Biochemist: The target is a YokE-like PH domain-containing protein from Desulfitibacter, possibly just one domain of it: MSNLYNKLINFCDYCFEHKELILLQIFKTNDKLYQRVEALDYEYENDYIIFKADNQEEFLIMLDTTTTYIRLKPNISSEHIEFPREKEWGKKIIFEIIDKIHGHDIIFSIGVENEGFLQDYIREYIA

The starting design is a 65-residue minibinder: MDEERRKLLAELKRLLNATAAELKEAQRRAAENPTPEIEEEIKRLTKIAIKILRAIRKVKRELQQ

The predicted pose of the binder on its target:
Amino acid sequence: MSNLYNKLINFCDYCFEHKELILLQIFKTNDKLYQRVEALDYEYENDYIIFKADNQEEFLIMLDTTTTYIRLKPNISSEHIEFPREKEWGKKIIFEIIDKIHGHDIIFSIGVENEGFLQDYIREYIA
Amino acid sequence: MDEERRKLLAELKRLLNATAAELKEAQRRAAENPTPEIEEEIKRLTKIAIKILRAIRKVKRELQQ
Repeated sequence: MSNLYNKLINFCDYCFEHKELILLQIFKTNDKLYQRVEALDYEYENDYIIFKADNQEEFLIMLDTTTTYIRLKPNISSEHIEFPREKEWGKKIIFEIIDKIHGHDIIFSIGVENEGFLQDYIREYIA
Repeated sequence: MDEERRKLLAELKRLLNATAAELKEAQRRAAENPTPEIEEEIKRLTKIAIKILRAIRKVKRELQQ
């Protein structure tokens, strides 16, 4: 988990440094898209991430629980792995954070709108 | 001075854990039966957790000088 923690934080820092907005998608009950936002900024503290959207809304993700895990998505070294939530958006997503709540998942899909930027990042820092 | 700040940090982390537990329970209830009331409670708890996290960050900075 700690290596994926670091990769997630490094990705967020890289996006902010390069003025790329983070595409955050939230899926709830039955993997339905609940909300899609572009995050202008983020904070990381005590294994919690706060994403700040352009509408002043803040989204809190709790990383340090026994029911939360991070999945690298896509698995760049494997062409056979698809994004399970949105196949059409697979080239824009790099991480999923899955919070399991008694048989119901809240899923935070993290990526960028700019596919070229994302592919360059993945090639340089992930693969 | 540092002892007082370390005690405050421990208390803030305890409060954060309690708030996080309430938030996860509210999210569980919303997953079973979403209502405007539970969604508003989730928003309230989220704001509280964020305030605690920012307070933790401030105390950590003060301990580091």

Where do they meet?

Structural biologist: Mostly on the target's strands. The binder's first helix lies against target Y48, M62, I101 and H104. Its second covers target I50 and L60 and reaches the acidic E43, E45 and E58. Every structure and outcome here is computed, and none comes from an assay.

Biochemist: With the starting design as baseline, does predicted binding go down after K13L and L53M?

Structural biologist: Yes, sharply. Binder position 13, in the first helix, only grazes target N46 either way. In the second helix, M53 keeps leucine's contacts with target E45 and Y48 and adds I50, while binder Q27 loses target I101. These shifts don't explain so large a drop.

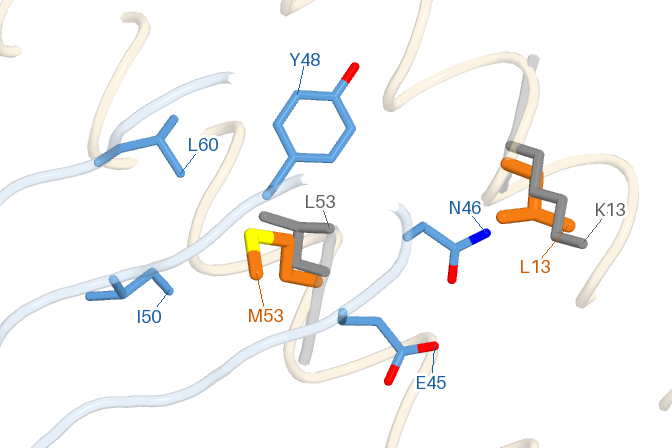
L53M and K13L near target E45, N46, Y48 and I50, with old side chains gray, new ones orange and target residues blue. These views use one predicted model apiece and draw its polar contacts as dashes; the description keeps to bonds found in a majority of the models.

Biochemist: Consider L16F, I50H and L53K. Do they raise, lower or preserve predicted binding?

Structural biologist: They lower it greatly, leaving no reliable pose. Binder L16 and L53 lie against target Y48, and binder I50 meets the target's own I50. Polar or charged groups at 50 and 53 plausibly spoil this greasy contact.

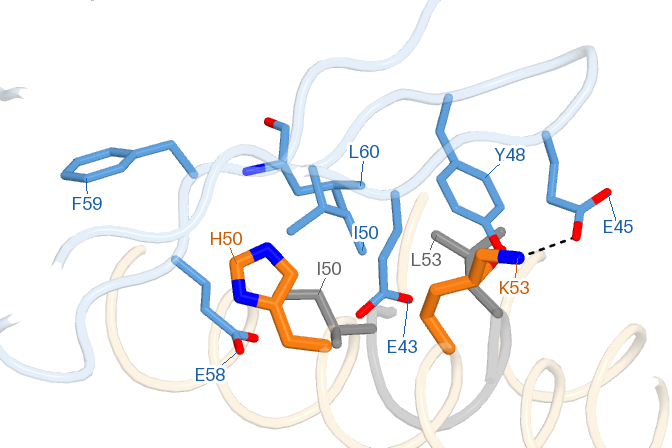
L53K and I50H with target E45, Y48, I50 and L60.

Biochemist: Does the K24Q, A31T, I50R variant weaken or strengthen the modelled association?

Structural biologist: It weakens it severely, and the binder cannot be placed with confidence. Glutamine lacks the charge that pairs binder K24 with target D99, threonine adds bulk by target H104, and arginine brings charge to target I50. Any could contribute.

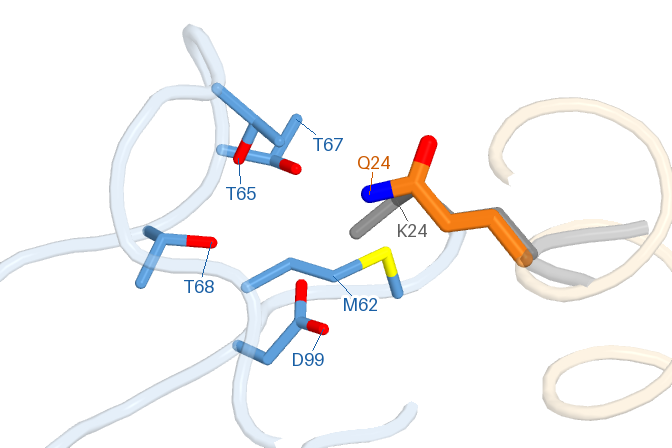
K24Q, laid onto the baseline's pose, with target M62, T67 and D99.

Biochemist: After L16V, R54Q and I56V, does predicted binding fall?

Structural biologist: Yes, it falls, and the pose shifts. The shorter valines lose target Y48 and E45, respectively. Neutral Q54 gives up the arginine's salt bridges to target E43 and E58.

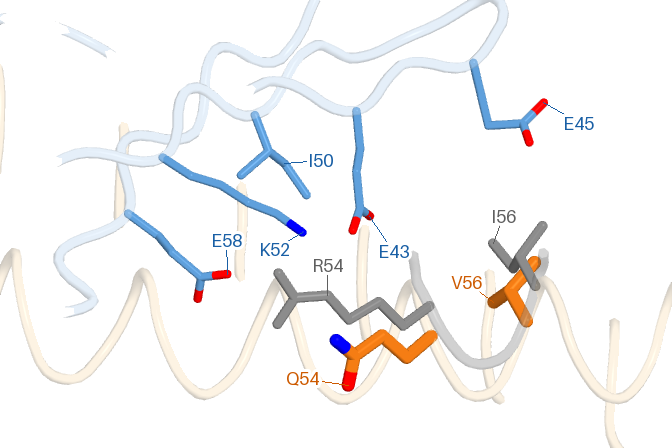
R54Q and I56V with target E43, E45 and E58.

Biochemist: Take A20V and A30L. Is predicted binding raised, lowered or preserved?

Structural biologist: Raised, and this becomes the baseline. Both are in the first helix. Where A20 only brushes target Y48 and M62, valine rests against M62, plausibly filling space beside that nonpolar side chain. L30 just reaches target K28. Binder L53 gains target L60, though L16 leaves target Y48, and L23 and K24 leave M62. Neither mutation can be credited alone.

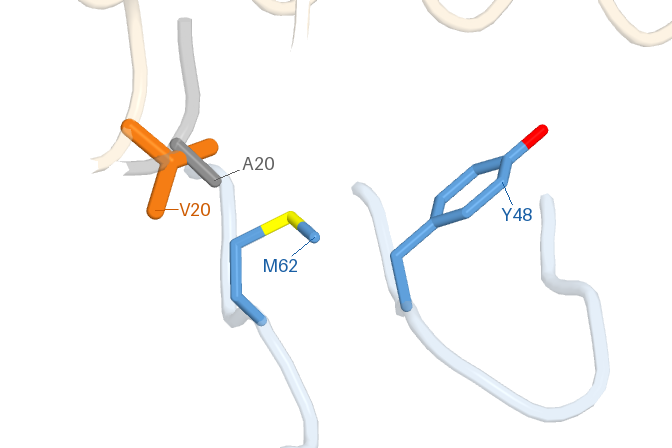
A20V with target Y48 and M62.

Biochemist: Do K24N and R57K weaken or strengthen the predicted association?

Structural biologist: They weaken it greatly. Binder N24 loses the lysine's hydrogen bond to target T67. In the second helix, K57 stays against target E45 but loses the salt bridge to E43. Positive charge alone may not replace arginine's reach and broad guanidinium group.

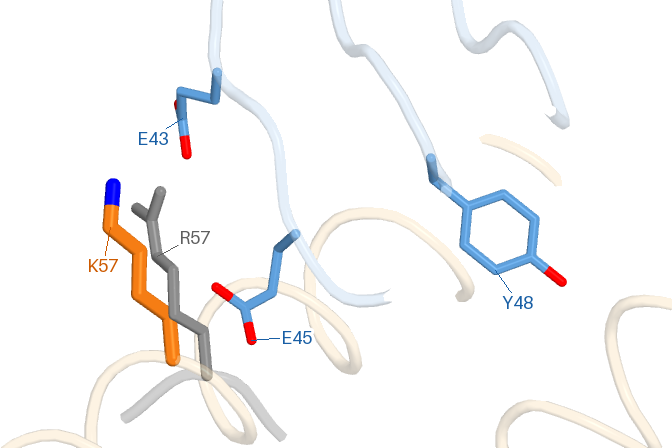
R57K with target E43, E45 and Y48.

Biochemist: After V20A and R57E, is binding expected to go down?

Structural biologist: Yes, steeply. Binder A20 still contacts target M62, but E57 loses the bridge to target E43 and puts a negative charge beside E45. Repulsion is a likely contributor.

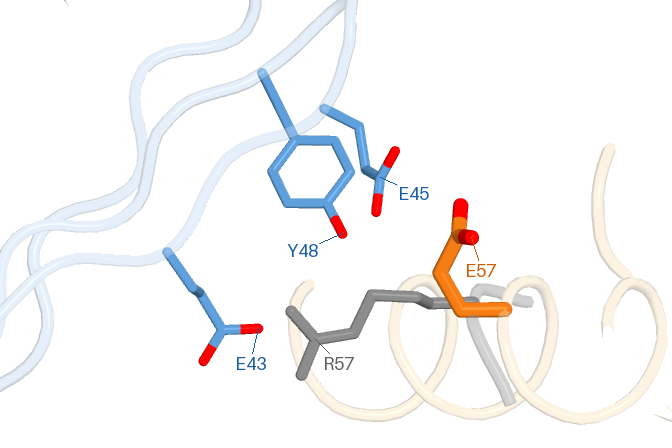
R57E with target E43, E45 and Y48.

Biochemist: Consider K24N with L53M. Does that raise, lower or preserve computed binding?

Structural biologist: It lowers it by a lot. Binder N24 trades the hydrogen bond to target T67 for contact with I101. M53 retains target Y48, L60 and M62, but binder I50 loses L60. Flexible methionine may support this patch less well than leucine, although both mutations also appear in earlier poor variants.

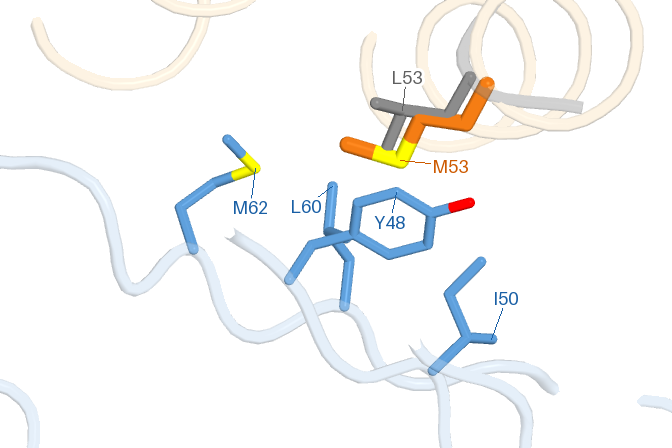
L53M with target Y48, I50, L60 and M62.

Biochemist: Does the E39V, I50K variant weaken or strengthen the modelled association?

Structural biologist: It weakens it drastically, with no dependable pose. Valine cannot make the hydrogen bond from binder E39, in the second helix, to target Y34. Lysine brings charge where isoleucine fits against target I50, E58 and L60, a largely nonpolar spot despite the glutamate.

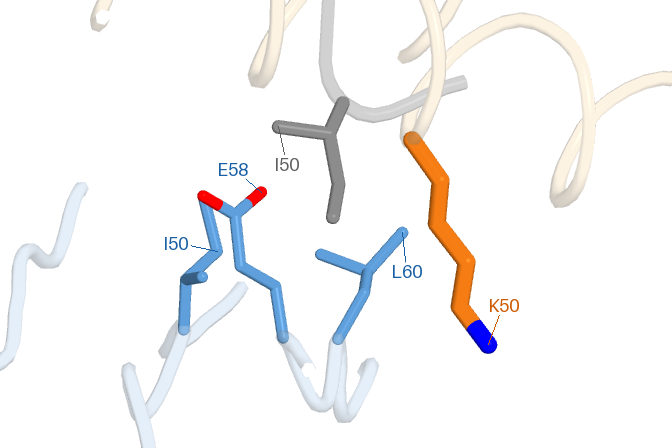
I50K with target I50, E58 and L60.

Biochemist: With E32D and R54S, does predicted binding drop?

Structural biologist: Yes, heavily. Binder position 32 merely skims target H104 in both forms. Short, neutral S54 loses the salt bridges to target E43 and E58, and binder I50 loses L60. The arginine seems worth keeping despite the like charge of target K52 nearby.

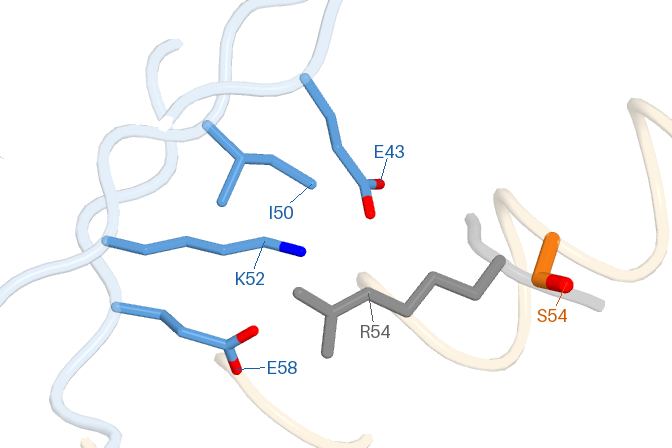
R54S with target E43, K52 and E58.

Biochemist: Consider L30F, R54I and R57M. Is predicted binding raised, lowered or preserved?

Structural biologist: Lowered greatly, and the placement becomes uncertain. Phenylalanine enlarges a residue near target K28. The other mutations swap both bridging arginines for nonpolar side chains, presumably leaving target E43 and E58 without partners.

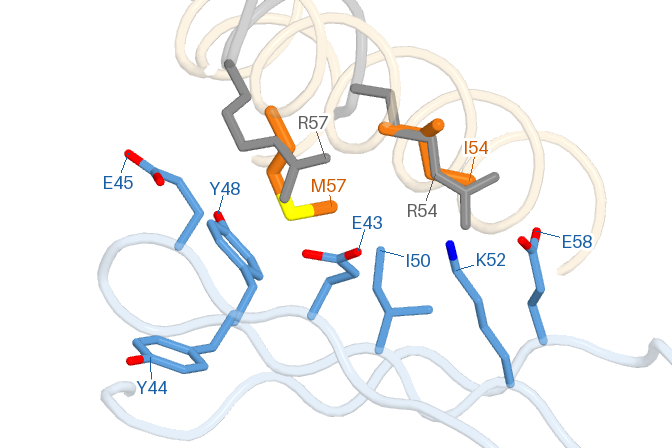
R57M and R54I with target E43, E45 and E58.

Biochemist: Do L30A and I50L weaken or strengthen the computed association?

Structural biologist: They weaken it severely, and no trustworthy pose emerges. Alanine shortens the binder side chain near target K28. Leucine is as greasy as isoleucine but branches differently, so the fit against target I50 and L60 may depend on shape.

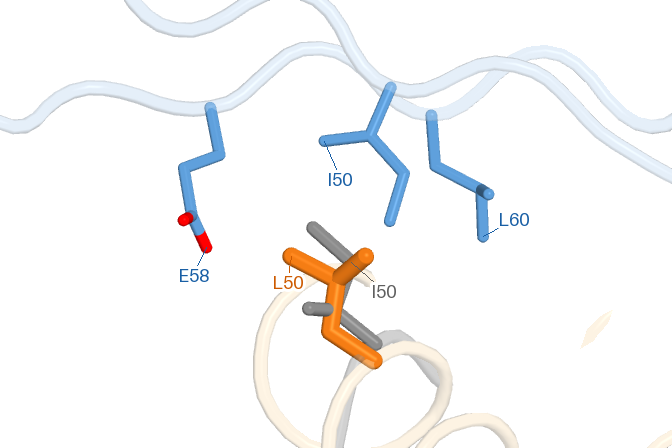
I50L with target I50, E58 and L60.

Biochemist: After K7R, V20A and E22Q, does predicted binding decline?

Structural biologist: Yes, it declines, and the pose moves. Binder positions 7 and 22 have no lasting target contact before or after. A20 only brushes target M62 and Y48, and binder I50 and L53 both lose L60. That suggests valine helps seat the binder, without isolating its effect.

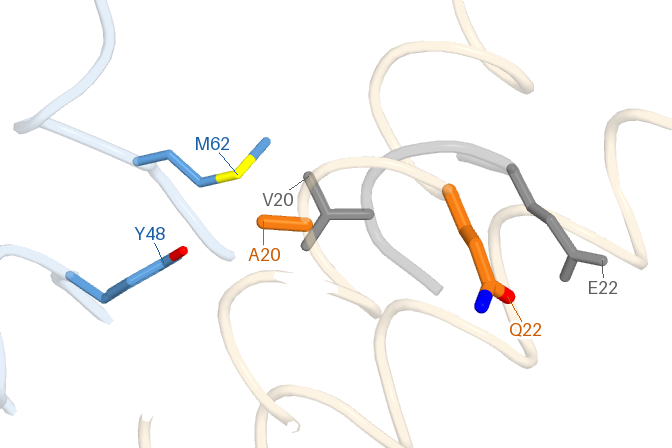
V20A and E22Q with target Y48 and M62.

Biochemist: Take A49I and L53I. Do they raise, lower or preserve modelled binding?

Structural biologist: They lower it. In the second helix, I49 makes fuller contact with target L60 than alanine does. But I53 exchanges target L60 and M62 for E45 and I50, keeping Y48, and binder I50 loses target E58. The added bulk and branching may unsettle the fit.

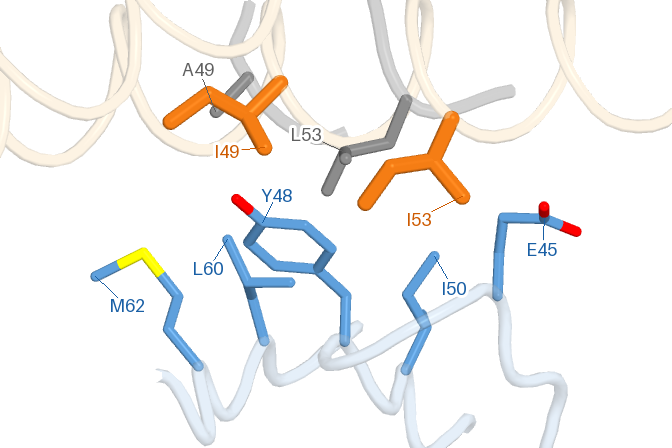
L53I and A49I with target E45, Y48, I50, L60 and M62.

Biochemist: Does the E39P, I50V, R54G variant weaken or strengthen the predicted association?

Structural biologist: It weakens it greatly, with no credible pose. The mutations remove the group that hydrogen-bonds to target Y34, trim the side chain against target I50 and L60, and delete the charge facing E43 and E58. Proline and glycine can also destabilize a helix.

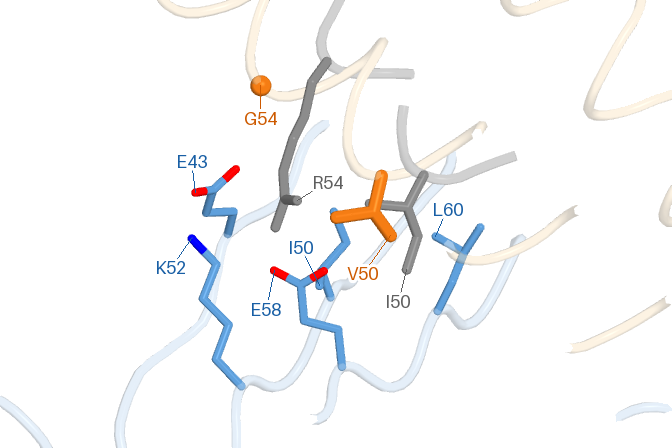
I50V and R54G with target E43, I50, E58 and L60.

Biochemist: After A31Y, A49V and I50M, is binding expected to fall?

Structural biologist: Yes, a long way, and the pose is again unreliable. Larger side chains replace alanines beside target H104 and L60, and unbranched methionine replaces the isoleucine facing target I50. Crowding or a poorer shape match could be responsible.

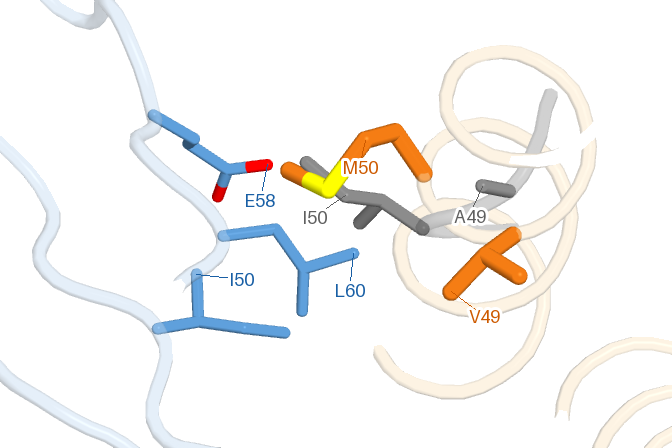
I50M and A49V with target I50, E58 and L60.

Biochemist: Consider K24H, Q27W and P34Q. Do they raise, lower or preserve predicted binding?

Structural biologist: They raise it, giving a new baseline. Binder Q27, in the first helix, contacts target I101 and I106, whereas tryptophan spreads across I26, Y34, I106 and F108. Its large ring plausibly suits that hydrophobic, aromatic surface. H24 gives up the hydrogen bond to target T67 and leans on I101. In the binder's loop, Q34 hydrogen-bonds to target K28 and lies against Y34, where proline has no stable contact. Binder R28 also gains target I101, and L30 gains Y34. The credit belongs to the set.

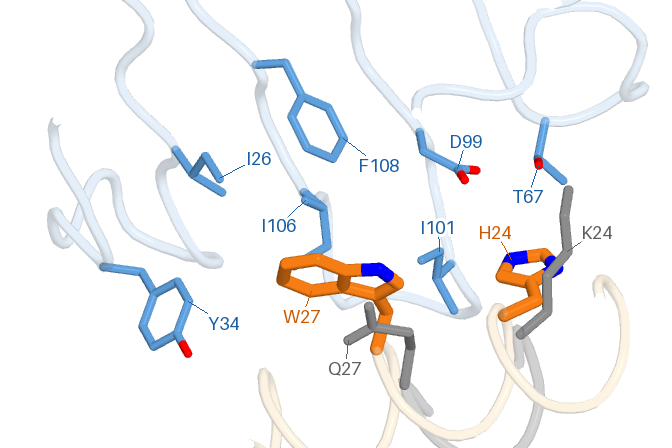
Q27W and K24H with target I26, Y34, T67, I101, I106 and F108.

Biochemist: Do L15E and E39D weaken or strengthen the modelled association?

Structural biologist: They strengthen it, and both join the baseline. Binder position 15, in the first helix, stays clear of the target. The shorter D39 keeps glutamate's hydrogen bond and contact with target Y34. The contacts don't explain the gain.

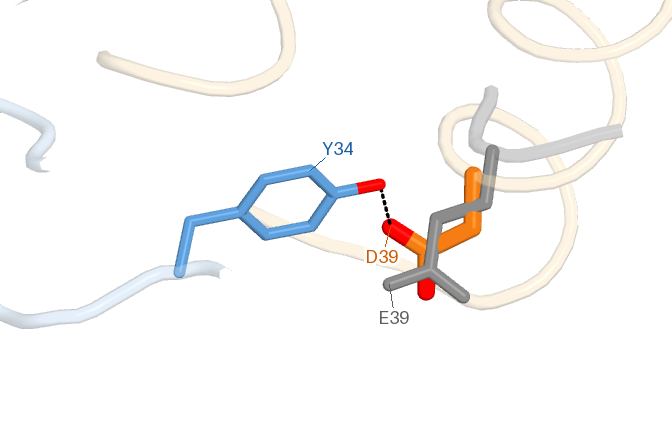
E39D with target Y34.

Biochemist: After R57K and R61K, does predicted binding go down?

Structural biologist: Yes, sharply. Binder K57 again keeps target E45 but loses the bridge to E43, and K61 loses a faint contact with E45. Binder L53 leaves target L60. A salt bridge gained between binder K60 and target E45 apparently doesn't compensate.

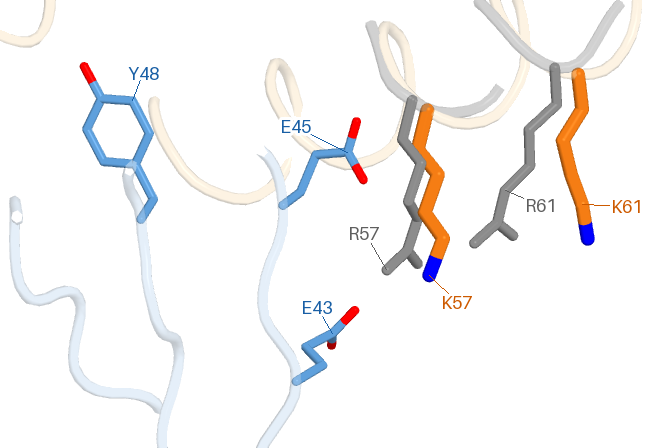
R57K and R61K with target E43, E45 and Y48.

Biochemist: Which design is best overall?

Structural biologist: The one carrying L15E, A20V, K24H, Q27W, A30L, P34Q and E39D. It is predicted to bind far better than the start, with a confidently modelled interface: MDEERRKLLAELKRELNATVAELHEAWRRLAENQTPEIDEEIKRLTKIAIKILRAIRKVKRELQQ

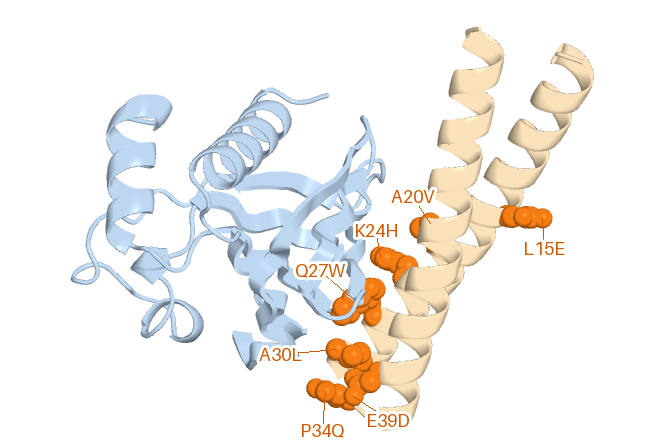
The whole final complex, with the target pale blue, the binder pale orange and side chains that differ from the start as orange spheres.

Biochemist: What does this target want from a binder?

Structural biologist: The predictions favor a fitted hydrophobic center, with binder I50 against target I50 and L60, L53 against Y48 and L60, and V20 against M62. Beside it, they favor arginines at binder 54 and 57, pairing with target E43 and, for R54, E58.

Across the site, they favor binder W27 over target I26, Y34, I106 and F108, with L30, Q34 and D39 gathered around target Y34 and Q34 hydrogen-bonding to K28. Binder H24 and R28 cover target I101, H24 hydrogen-bonds to D99 in the final model, and small A31 sits against H104.

They disfavor replacing binder I50 or L53, even with similar hydrophobic residues, neutralizing R54, or changing R57, even to lysine. Every variant combines mutations, so these preferences for single positions remain inferences.